A proline set within a helix marked the site on this target, a stress responsive protein from Actinomycetota. Its ring lay exposed among small and hydrophobic side chains, with charged residues nearby.

The target sequence: MIKHIVAWNFADEAEGADKATNVALAAKALRELPDKVPGILEFEVITPQDGLDTSFDLALYSVFTDADALSGYAVHPAHLPVVALIKARVTGRSVIDYDPAESA

The starting binder, an antibody Fv: VH: EVKLQESGPGLVAPSQSLSITCTVSGFRLTSDGINWVRQPPGKGLEWLGMILGFRKTYYNSALKSRLSISKDNSKSQVFLKMNSLQTDDTARYYCARMNFEDIDDDGFYWGQGTSVTVSS VL: DIELTQSPASLAVSLGQRATISCRASKSRYDYFKYNMFWYQQKPGQPPKLLIYLFSLRASGVPDRFWGSGSGTDFTLNIHPVEEEDAATYYCQHFGPKPTTFGAGTKLEIK

Modelled complex:
């Protein structure tokens, strides 16, 4: 299995909307993907919570059956419009992929 | 600076195999995909296949039995192999970067291509 | 497999006028199909260059006189006003790992 963790920071304003609206749009678009893309075991879309610390505006914790499933997700037709939606609204993206069986 | 350069044999006899190397710089093959596309002289573009960061490959179904795409991440090289060449495989062969997270001129940048002629 | 039919095969347009290039897909697989449609420009002796991705979004550095539109199976690339540097062949592409397909191309000439 492969874990895919992504975090974003959003512009204060983008695409005619404020940060809160754009984060909600991105979160909604992400949450629709597990119904369309095969090989997803876990797919948690994370927004900051009152009283808990954060350095980013939106995060994704996801788990794929294997590296082939993650590769297929990266180019899946359903995923591409979500990439474009998010890219138009963010100032930064951070990612880490890892195999938990190879973590010591 | 993103660069892709194709290197091939130029001339190949019918029934032989084609091997083309795409050497890249300015991005990482571990994260980015590479497409292979060919263009016969005076004709349109034909997609051959792709290889992704984790080595997942996809092929044009009409050519799949003759194609193999592989890579060496440490050498920044992607390899196209095509078997059983015929004269209608004569074309310019391109490799192209594919990165949707870096979608600008550089995220979908193409090499200049290499000419391959299949002739006796 | 999805086939793409481009029309016209060639057109000649005067400077400052509008060029419209059509691309029709043989079928639409799903409701997000339009997001798989891309447009490329290829000038003689050069590799193709991405113009439009996800049917309507301009690639970096592409002037706003280029725009894409479409829905269902019918897609267009528009150029207005046409400039001398726009003389090229334009290809539509359906992006997909199963499969990726190009249209036959449309050659734009300047009168």
């Amino acid at each position: 299995m492969i874990k895919h963790i992504v975090a974003w920071n959003f512009a204060d304003e983008a695409e005619g909307a404020d940060k809160a609206t754009n984060v909600a749009l991105a979160a909604k678009a992400l949450r629709e993907l597990p119904d369309k893309v095969p090989g997803i075991l876990e797919f948690e879309v994370i927004t900051p919570q009152d009283g808990l610390d954060t350095s980013f505006d939106l995060a994704l914790y996801s788990v794929f059956t294997d590296a082939d499933a993650l590769s297929g997700y990266a180019v899946h037709p359903a995923h591409l419009p979500v990439v474009a939606l998010i890219k138009a609204r963010v100032t930064g993206r951070s990612v880490i992929d890892y195999d938990p069986a190879e973590s010591a | 600076e993103v660069k892709l350069q194709e290197s091939g044999p130029g001339l190949v006899a019918p029934s032989q195999s084609l091997s083309i190397t795409c050497t890249v710089s300015g991005f990482r093959l571990t994260s980015d995909g590479i497409n292979w596309v060919r263009q016969p002289p005076g004709k349109g573009l034909e997609w051959l296949g792709m290889i992704l960061g984790f080595r997942k490959t996809y092929y044009n179904s009409a050519l799949k039995s003759r194609l193999s795409i592989s890579k060496d991440n440490s050498k920044s090289q992607v390899f196209l192999k095509m078997n059983s060449l015929q004269t209608d495989d004569t074309a310019r062969y391109y490799c192209a970067r594919m990165n949707f997270e870096d979608i600008d001129d550089d995220g979908f940048y193409w090499g200049q291509g290499t000419s391959v002629t299949v002739s006796s | 497999d999805i086939e793409l039919t481009q029309s016209p095969a060639s057109l000649a347009v005067s400077l400052g006028q509008r060029a419209t290039i059509s691309c029709r897909a043989s079928k639409s697989r799903y409701d997000y199909f339009k997001y798989n449609m891309f447009w490329y420009q290829q000038k003689p002796g050069q590799p193709p260059k991405l113009l439009i991705y996800l049917f309507s979004l301009r690639a970096s550095g592409v002037p706003d006189r280029f725009w894409g539109s479409g829905s269902g199976t019918d897609f267009t690339l528009n150029i207005h006003p046409v400039e001398e540097e726009d003389a090229a062949t334009y290809y539509c592409q359906h992006f997909g790992p199963k499969p990726t397909t190009f249209g036959a191309g449309t050659k734009l000439e300047i009168k």

Every structure and outcome here was computed, and no binding was measured. H: and L: mark the antibody's heavy and light chains, and unprefixed residues are the target's. Numbering runs sequentially along each chain.

At the outset, the heavy chain covered the stretch from Ala67 to Val75 and reached Leu80, Lys87 and Arg93, while the light chain gathered around Pro77. Each variant was compared with the reference, the best design up to that point.

## Variant 1

H:Phe54Arg, in CDR-H2, lowered predicted affinity. The phenylalanine had rested against Ala67 and Leu70, and with arginine no reliable pose emerged. A charged group was probably a poor match for that nonpolar patch.

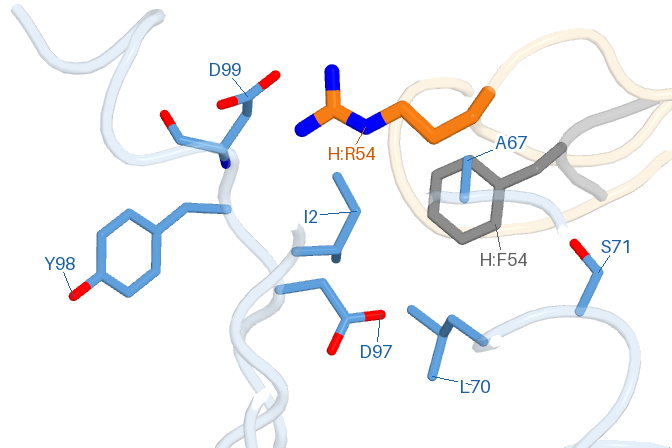
H:Phe54Arg near Ala67 and Leu70, with the old side chain gray, the new one orange and target residues blue. Here and below, any dashes link polar atoms that lie close in one sampled model; only those that persist from model to model count as bonds in the text.

## Variant 2

L:Tyr32Arg, in CDR-L1, had a large negative predicted effect. The tyrosine had lain across Lys36, Pro77 and Ala78. The variant could not be placed with confidence, so the loss of the ring and repulsion from Lys36 remained only plausible causes.

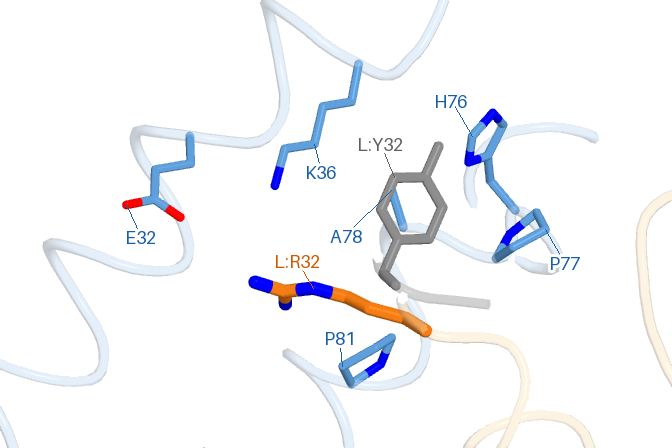
L:Tyr32Arg beside Lys36, Pro77 and Ala78.

## Variant 3

With L:Leu54Met, in CDR-L2, predicted affinity was essentially unchanged. Methionine touched Leu80 and Ala84 just as leucine had, suggesting that either medium-sized hydrophobic side chain would serve. The starting design remained the reference.

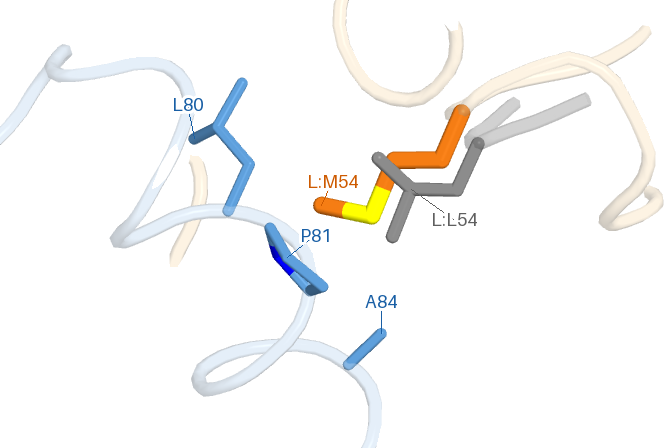
L:Leu54Met with Leu80, Pro81 and Ala84.

## Variant 4

L:Asn36Gln, in CDR-L1, gave much higher predicted affinity and became the reference. Both amides leaned on Pro77, so the contacts alone did not explain the gain. Glutamine's extra methylene may have allowed a closer fit while preserving a polar tip.

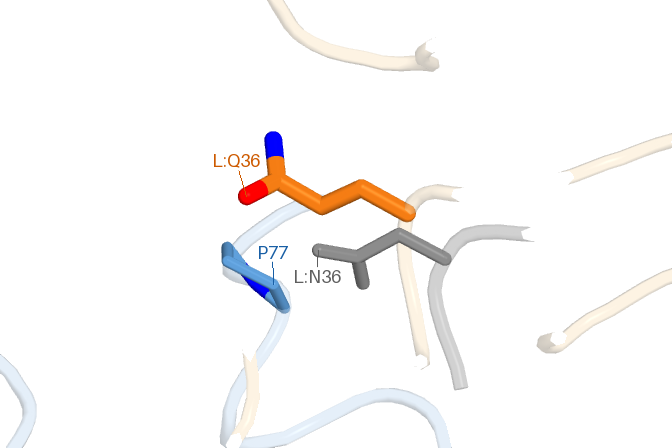
L:Asn36Gln next to Pro77.

## Variant 5

The predicted effect of H:Glu101Arg, in CDR-H3, was negative. Glutamate had formed a salt bridge with Arg93 and a backbone hydrogen bond with Lys87. Arginine touched Val83 but brought a positive charge close to Arg93. Although H:Asp102 picked up a backbone bond to Lys87, turning attraction into repulsion seemed to cost more.

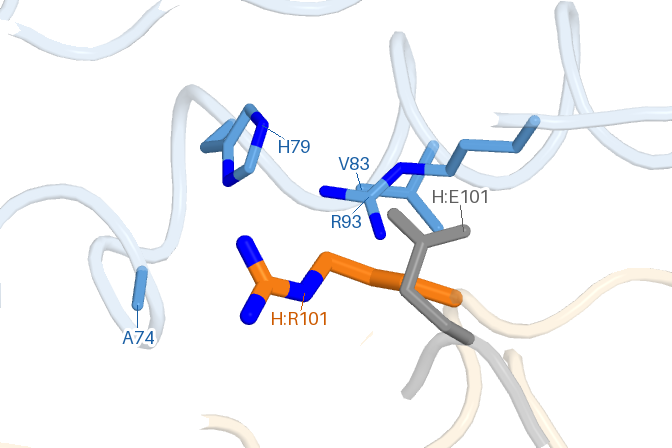
H:Glu101Arg with Val83 and Arg93.

## Variant 6

Predicted affinity fell sharply with H:Phe100Ile, also in CDR-H3. Phenylalanine had contacted Leu80, whereas the shorter, branched isoleucine met Val83. The CDR-L1 tyrosines made new contacts, but in this background they apparently could not make up for the ring.

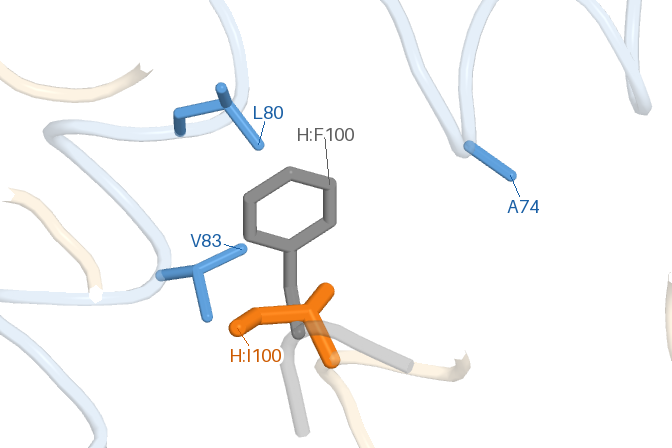
H:Phe100Ile among Ala74, Leu80 and Val83.

## Variant 7

L:Phe95Leu, in CDR-L3, was strongly negative in the prediction. The ring had spanned Val75 and Leu80, and leucine held no consistent contact with the target. The pose shifted, parting H:Phe54 from Leu70. Hydrophobicity without sufficient reach appeared inadequate here.

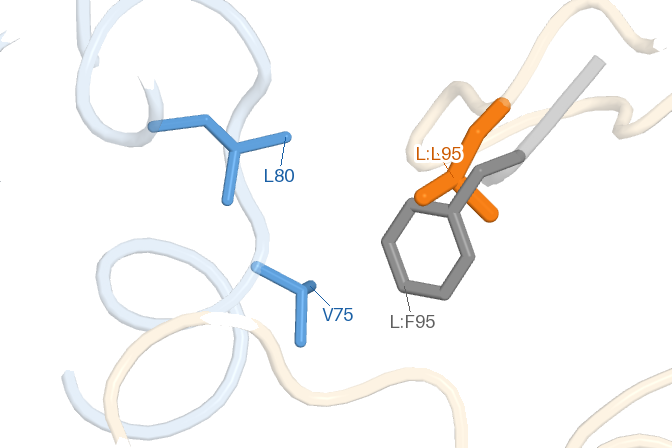
L:Phe95Leu with Val75 and Leu80.

## Variant 8

H:Lys56Tyr, in CDR-H2, left predicted affinity far lower. Lysine had made a salt bridge with Asp68, while tyrosine merely rested against it. H:Phe54 lost Leu70 too, despite a new salt bridge elsewhere between H:Asp104 and Lys87. The bulky ring may have disturbed the seating of its loop.

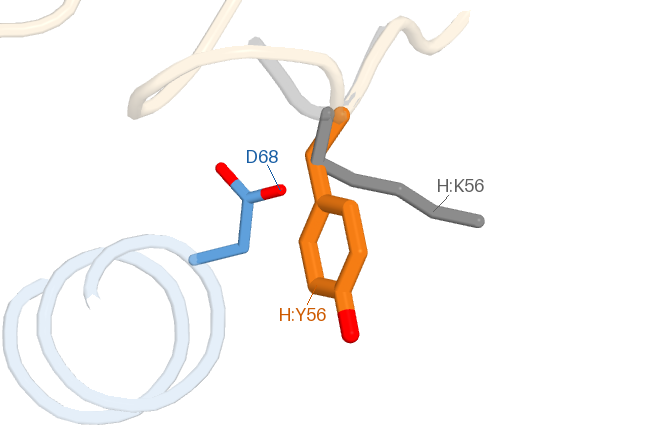
H:Lys56Tyr at Asp68, with the old binder laid onto the new pose.

## Variant 9

L:Tyr32Arg, now in the L:Gln36 background, again lowered predicted affinity, though less steeply. This time there was a pose to inspect. Arginine kept Ala78 and reached Pro81, but gave up the tyrosine's contacts with His76 and Pro77 and placed its charge near Lys36. Both lost packing and repulsion probably contributed.

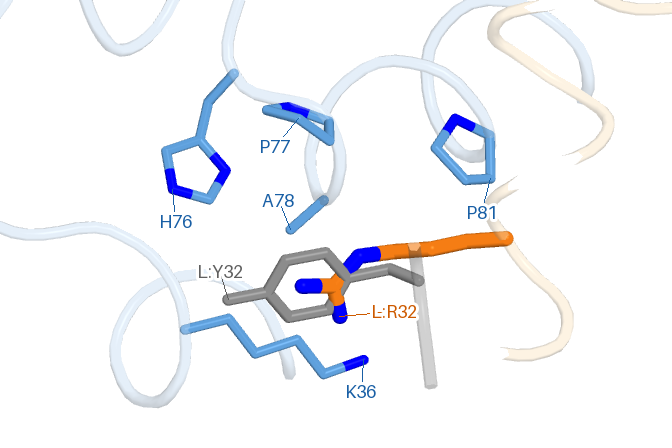
L:Tyr32Arg with Lys36, His76, Pro77, Ala78 and Pro81.

## Variant 10

H:Met98Leu, at the base of CDR-H3, had a neutral predicted effect and was not kept. Methionine had touched Val75, and leucine made no lasting target contact. That particular contact seemed to contribute little.

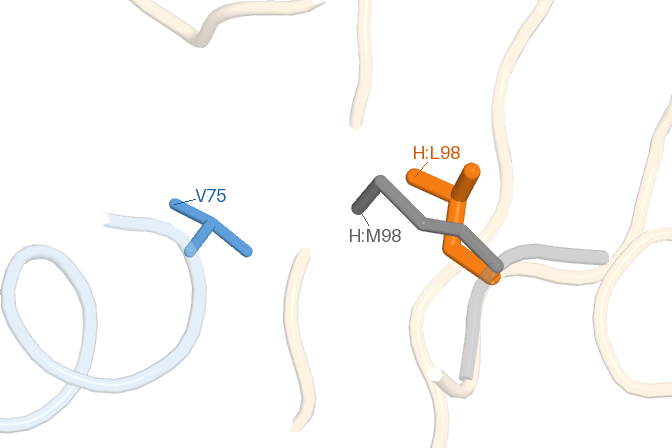
H:Met98Leu near Val75.

## Variant 11

Predicted affinity was higher with H:Asp102Ser, in CDR-H3, and this swap joined L:Gln36 in the reference. Aspartate had only grazed Lys87, whereas the serine made a backbone hydrogen bond to it. H:Phe100 gained one too, H:Glu101 lost its own, and H:Tyr58 met Val75. A small, neutral residue may have let this acidic loop settle better. An opposite charge near the lysine had evidently been no guarantee of a useful pairing.

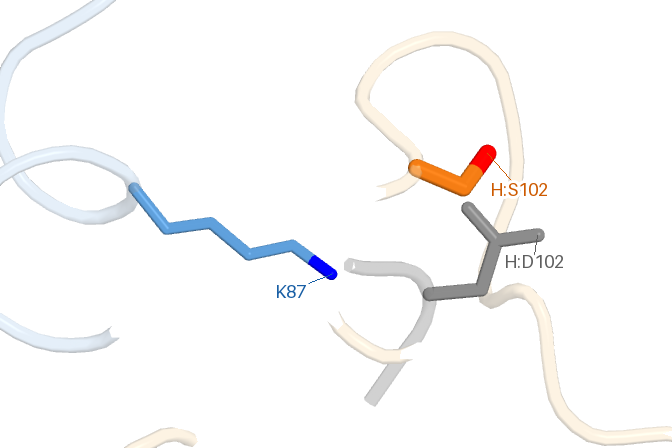
H:Asp102Ser beside Lys87.

## Variant 12

L:Gln36Val had a negative predicted effect. In this reference the glutamine touched Leu80 as well as Pro77, and valine retained both. With the partners unchanged, the cause was unclear, though valine lacked glutamine's length, flexibility and amide.

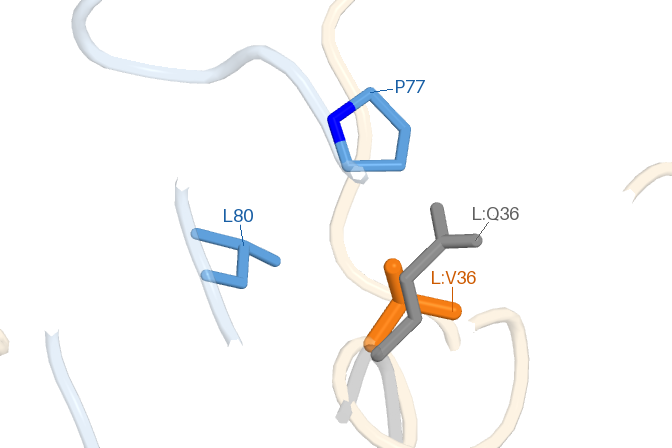
L:Gln36Val with Pro77 and Leu80.

## Variant 13

At the same position, L:Gln36Phe gave much lower predicted affinity. The ring also met Pro77 and Leu80, but L:Leu54 lost Leu80 and H:Tyr58 lost Val75, which hinted at crowding. Alongside asparagine and valine, this suggested that the position rewarded a long, slender shape more than added hydrophobicity.

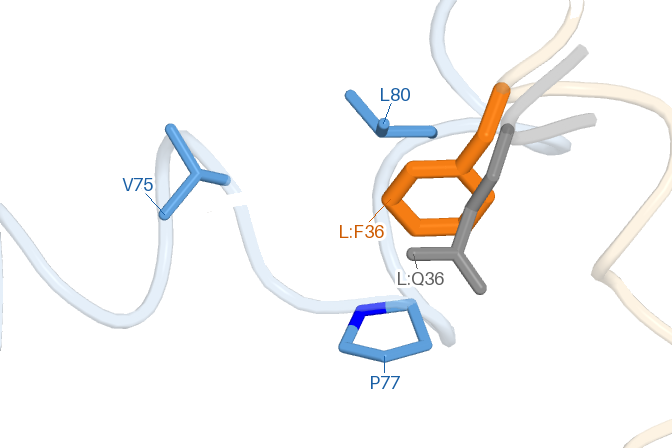
L:Gln36Phe among Val75, Pro77 and Leu80.

## Variant 14

For L:Tyr32Asp, the predicted effect was negative. Of the tyrosine's partners, Pro77, Ala78 and Pro81, aspartate kept only the last. Since both charges had now fared worse here, repulsion from Lys36 could hardly be the whole story. The likelier common factor was losing a flat ring against the prolines.

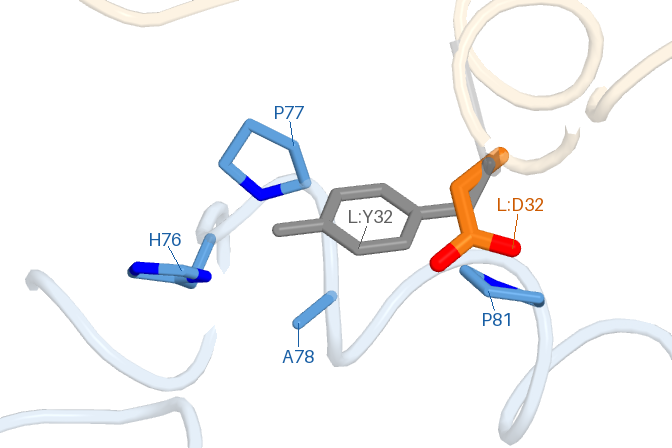
L:Tyr32Asp with Pro77, Ala78 and Pro81.

## Variant 15

H:Lys56Thr left predicted affinity about level, and the reference stood. By now the lysine lay against Ser71 without its earlier salt bridge. Threonine kept that contact and formed hydrogen bonds to Asp68 and Ser71, for no net gain. A positive charge therefore seemed dispensable, and tyrosine's trouble may have been its bulk.

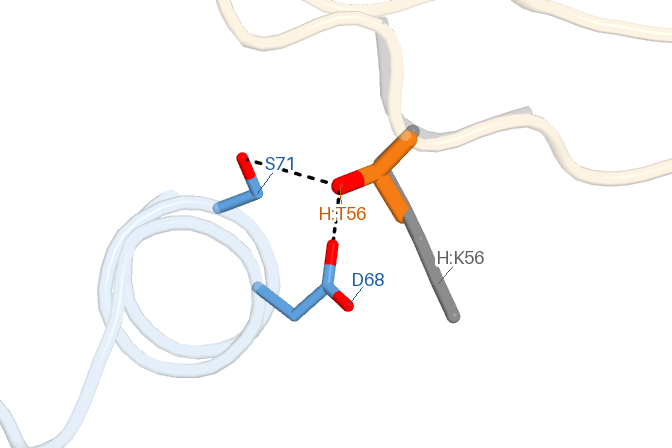
H:Lys56Thr with Asp68 and Ser71.

## Variant 16

H:Phe100Ile, repeated in the H:Ser102 background, made little difference to predicted affinity and was not adopted. Isoleucine again lost Leu80, but kept Val83 and the backbone bond to Lys87, while H:Tyr58 and L:Phe95 slipped off Val75. Perhaps the rearranged loop depended less on the ring. The same swap had been very costly earlier, so its effect depended on context.

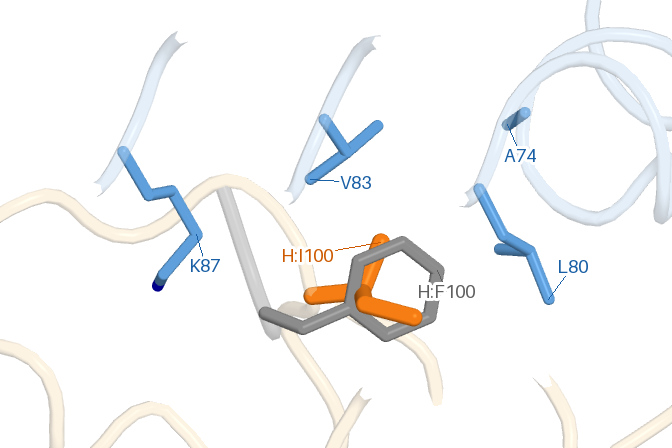
H:Phe100Ile with Leu80, Val83 and Lys87.

## Variant 17

L:Tyr53Asn, in the framework beside CDR-L2, had a strongly negative predicted effect. Tyrosine had both lain against Lys87 and hydrogen-bonded to it, and the variant yielded no trustworthy pose. Asparagine was presumably too short to do either job.

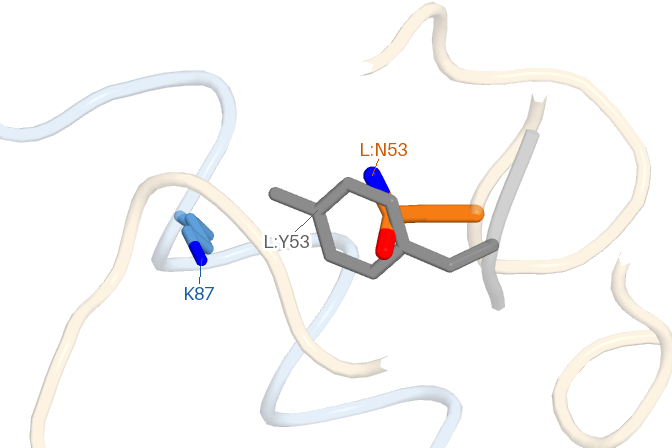
L:Tyr53Asn near Lys87, with the variant laid onto the earlier design's pose.

## What the target wanted

The best design overall carried L:Asn36Gln and H:Asp102Ser. Its predicted affinity was much higher than the start's, and its interface was modelled with confidence.

Its sequence: VH: EVKLQESGPGLVAPSQSLSITCTVSGFRLTSDGINWVRQPPGKGLEWLGMILGFRKTYYNSALKSRLSISKDNSKSQVFLKMNSLQTDDTARYYCARMNFESIDDDGFYWGQGTSVTVSS VL: DIELTQSPASLAVSLGQRATISCRASKSRYDYFKYQMFWYQQKPGQPPKLLIYLFSLRASGVPDRFWGSGSGTDFTLNIHPVEEEDAATYYCQHFGPKPTTFGAGTKLEIK

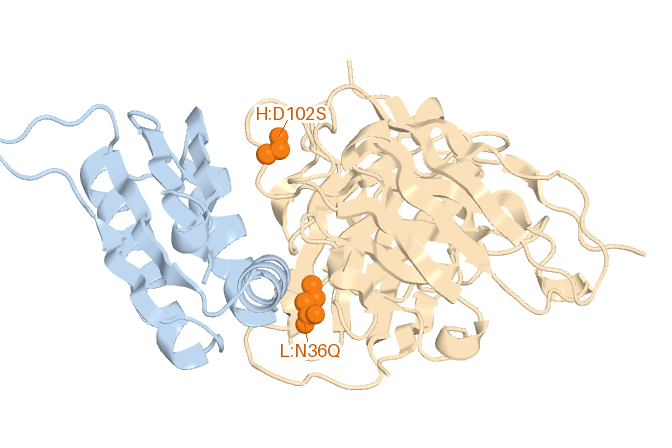
The whole final complex, with the target pale blue, the binder pale orange and the side chains that differ from the start as orange spheres.

The predictions favored aromatic rings over the target's nonpolar helical surface: H:Phe54 on Ala67 and Leu70, L:Phe95 on Val75, and L:Tyr32 on Pro77, Ala78 and Pro81. Beside Pro77 and Leu80, glutamine did best at L:36. Leucine and methionine both suited L:54, while H:100 accepted isoleucine only in the later background.

On the basic side of the site, the predictions favored H:Glu101 opposite Arg93, a small neutral serine at H:102 for backbone bonding to Lys87, and L:Tyr53 alongside that same lysine. Near Asp68 and Ser71, either lysine or threonine served at H:56.

They argued against charges in place of the rings at H:54 and L:32, a positive charge facing Arg93, shorter side chains at L:53 and L:95, valine at L:36, and bulky rings at L:36 or H:56.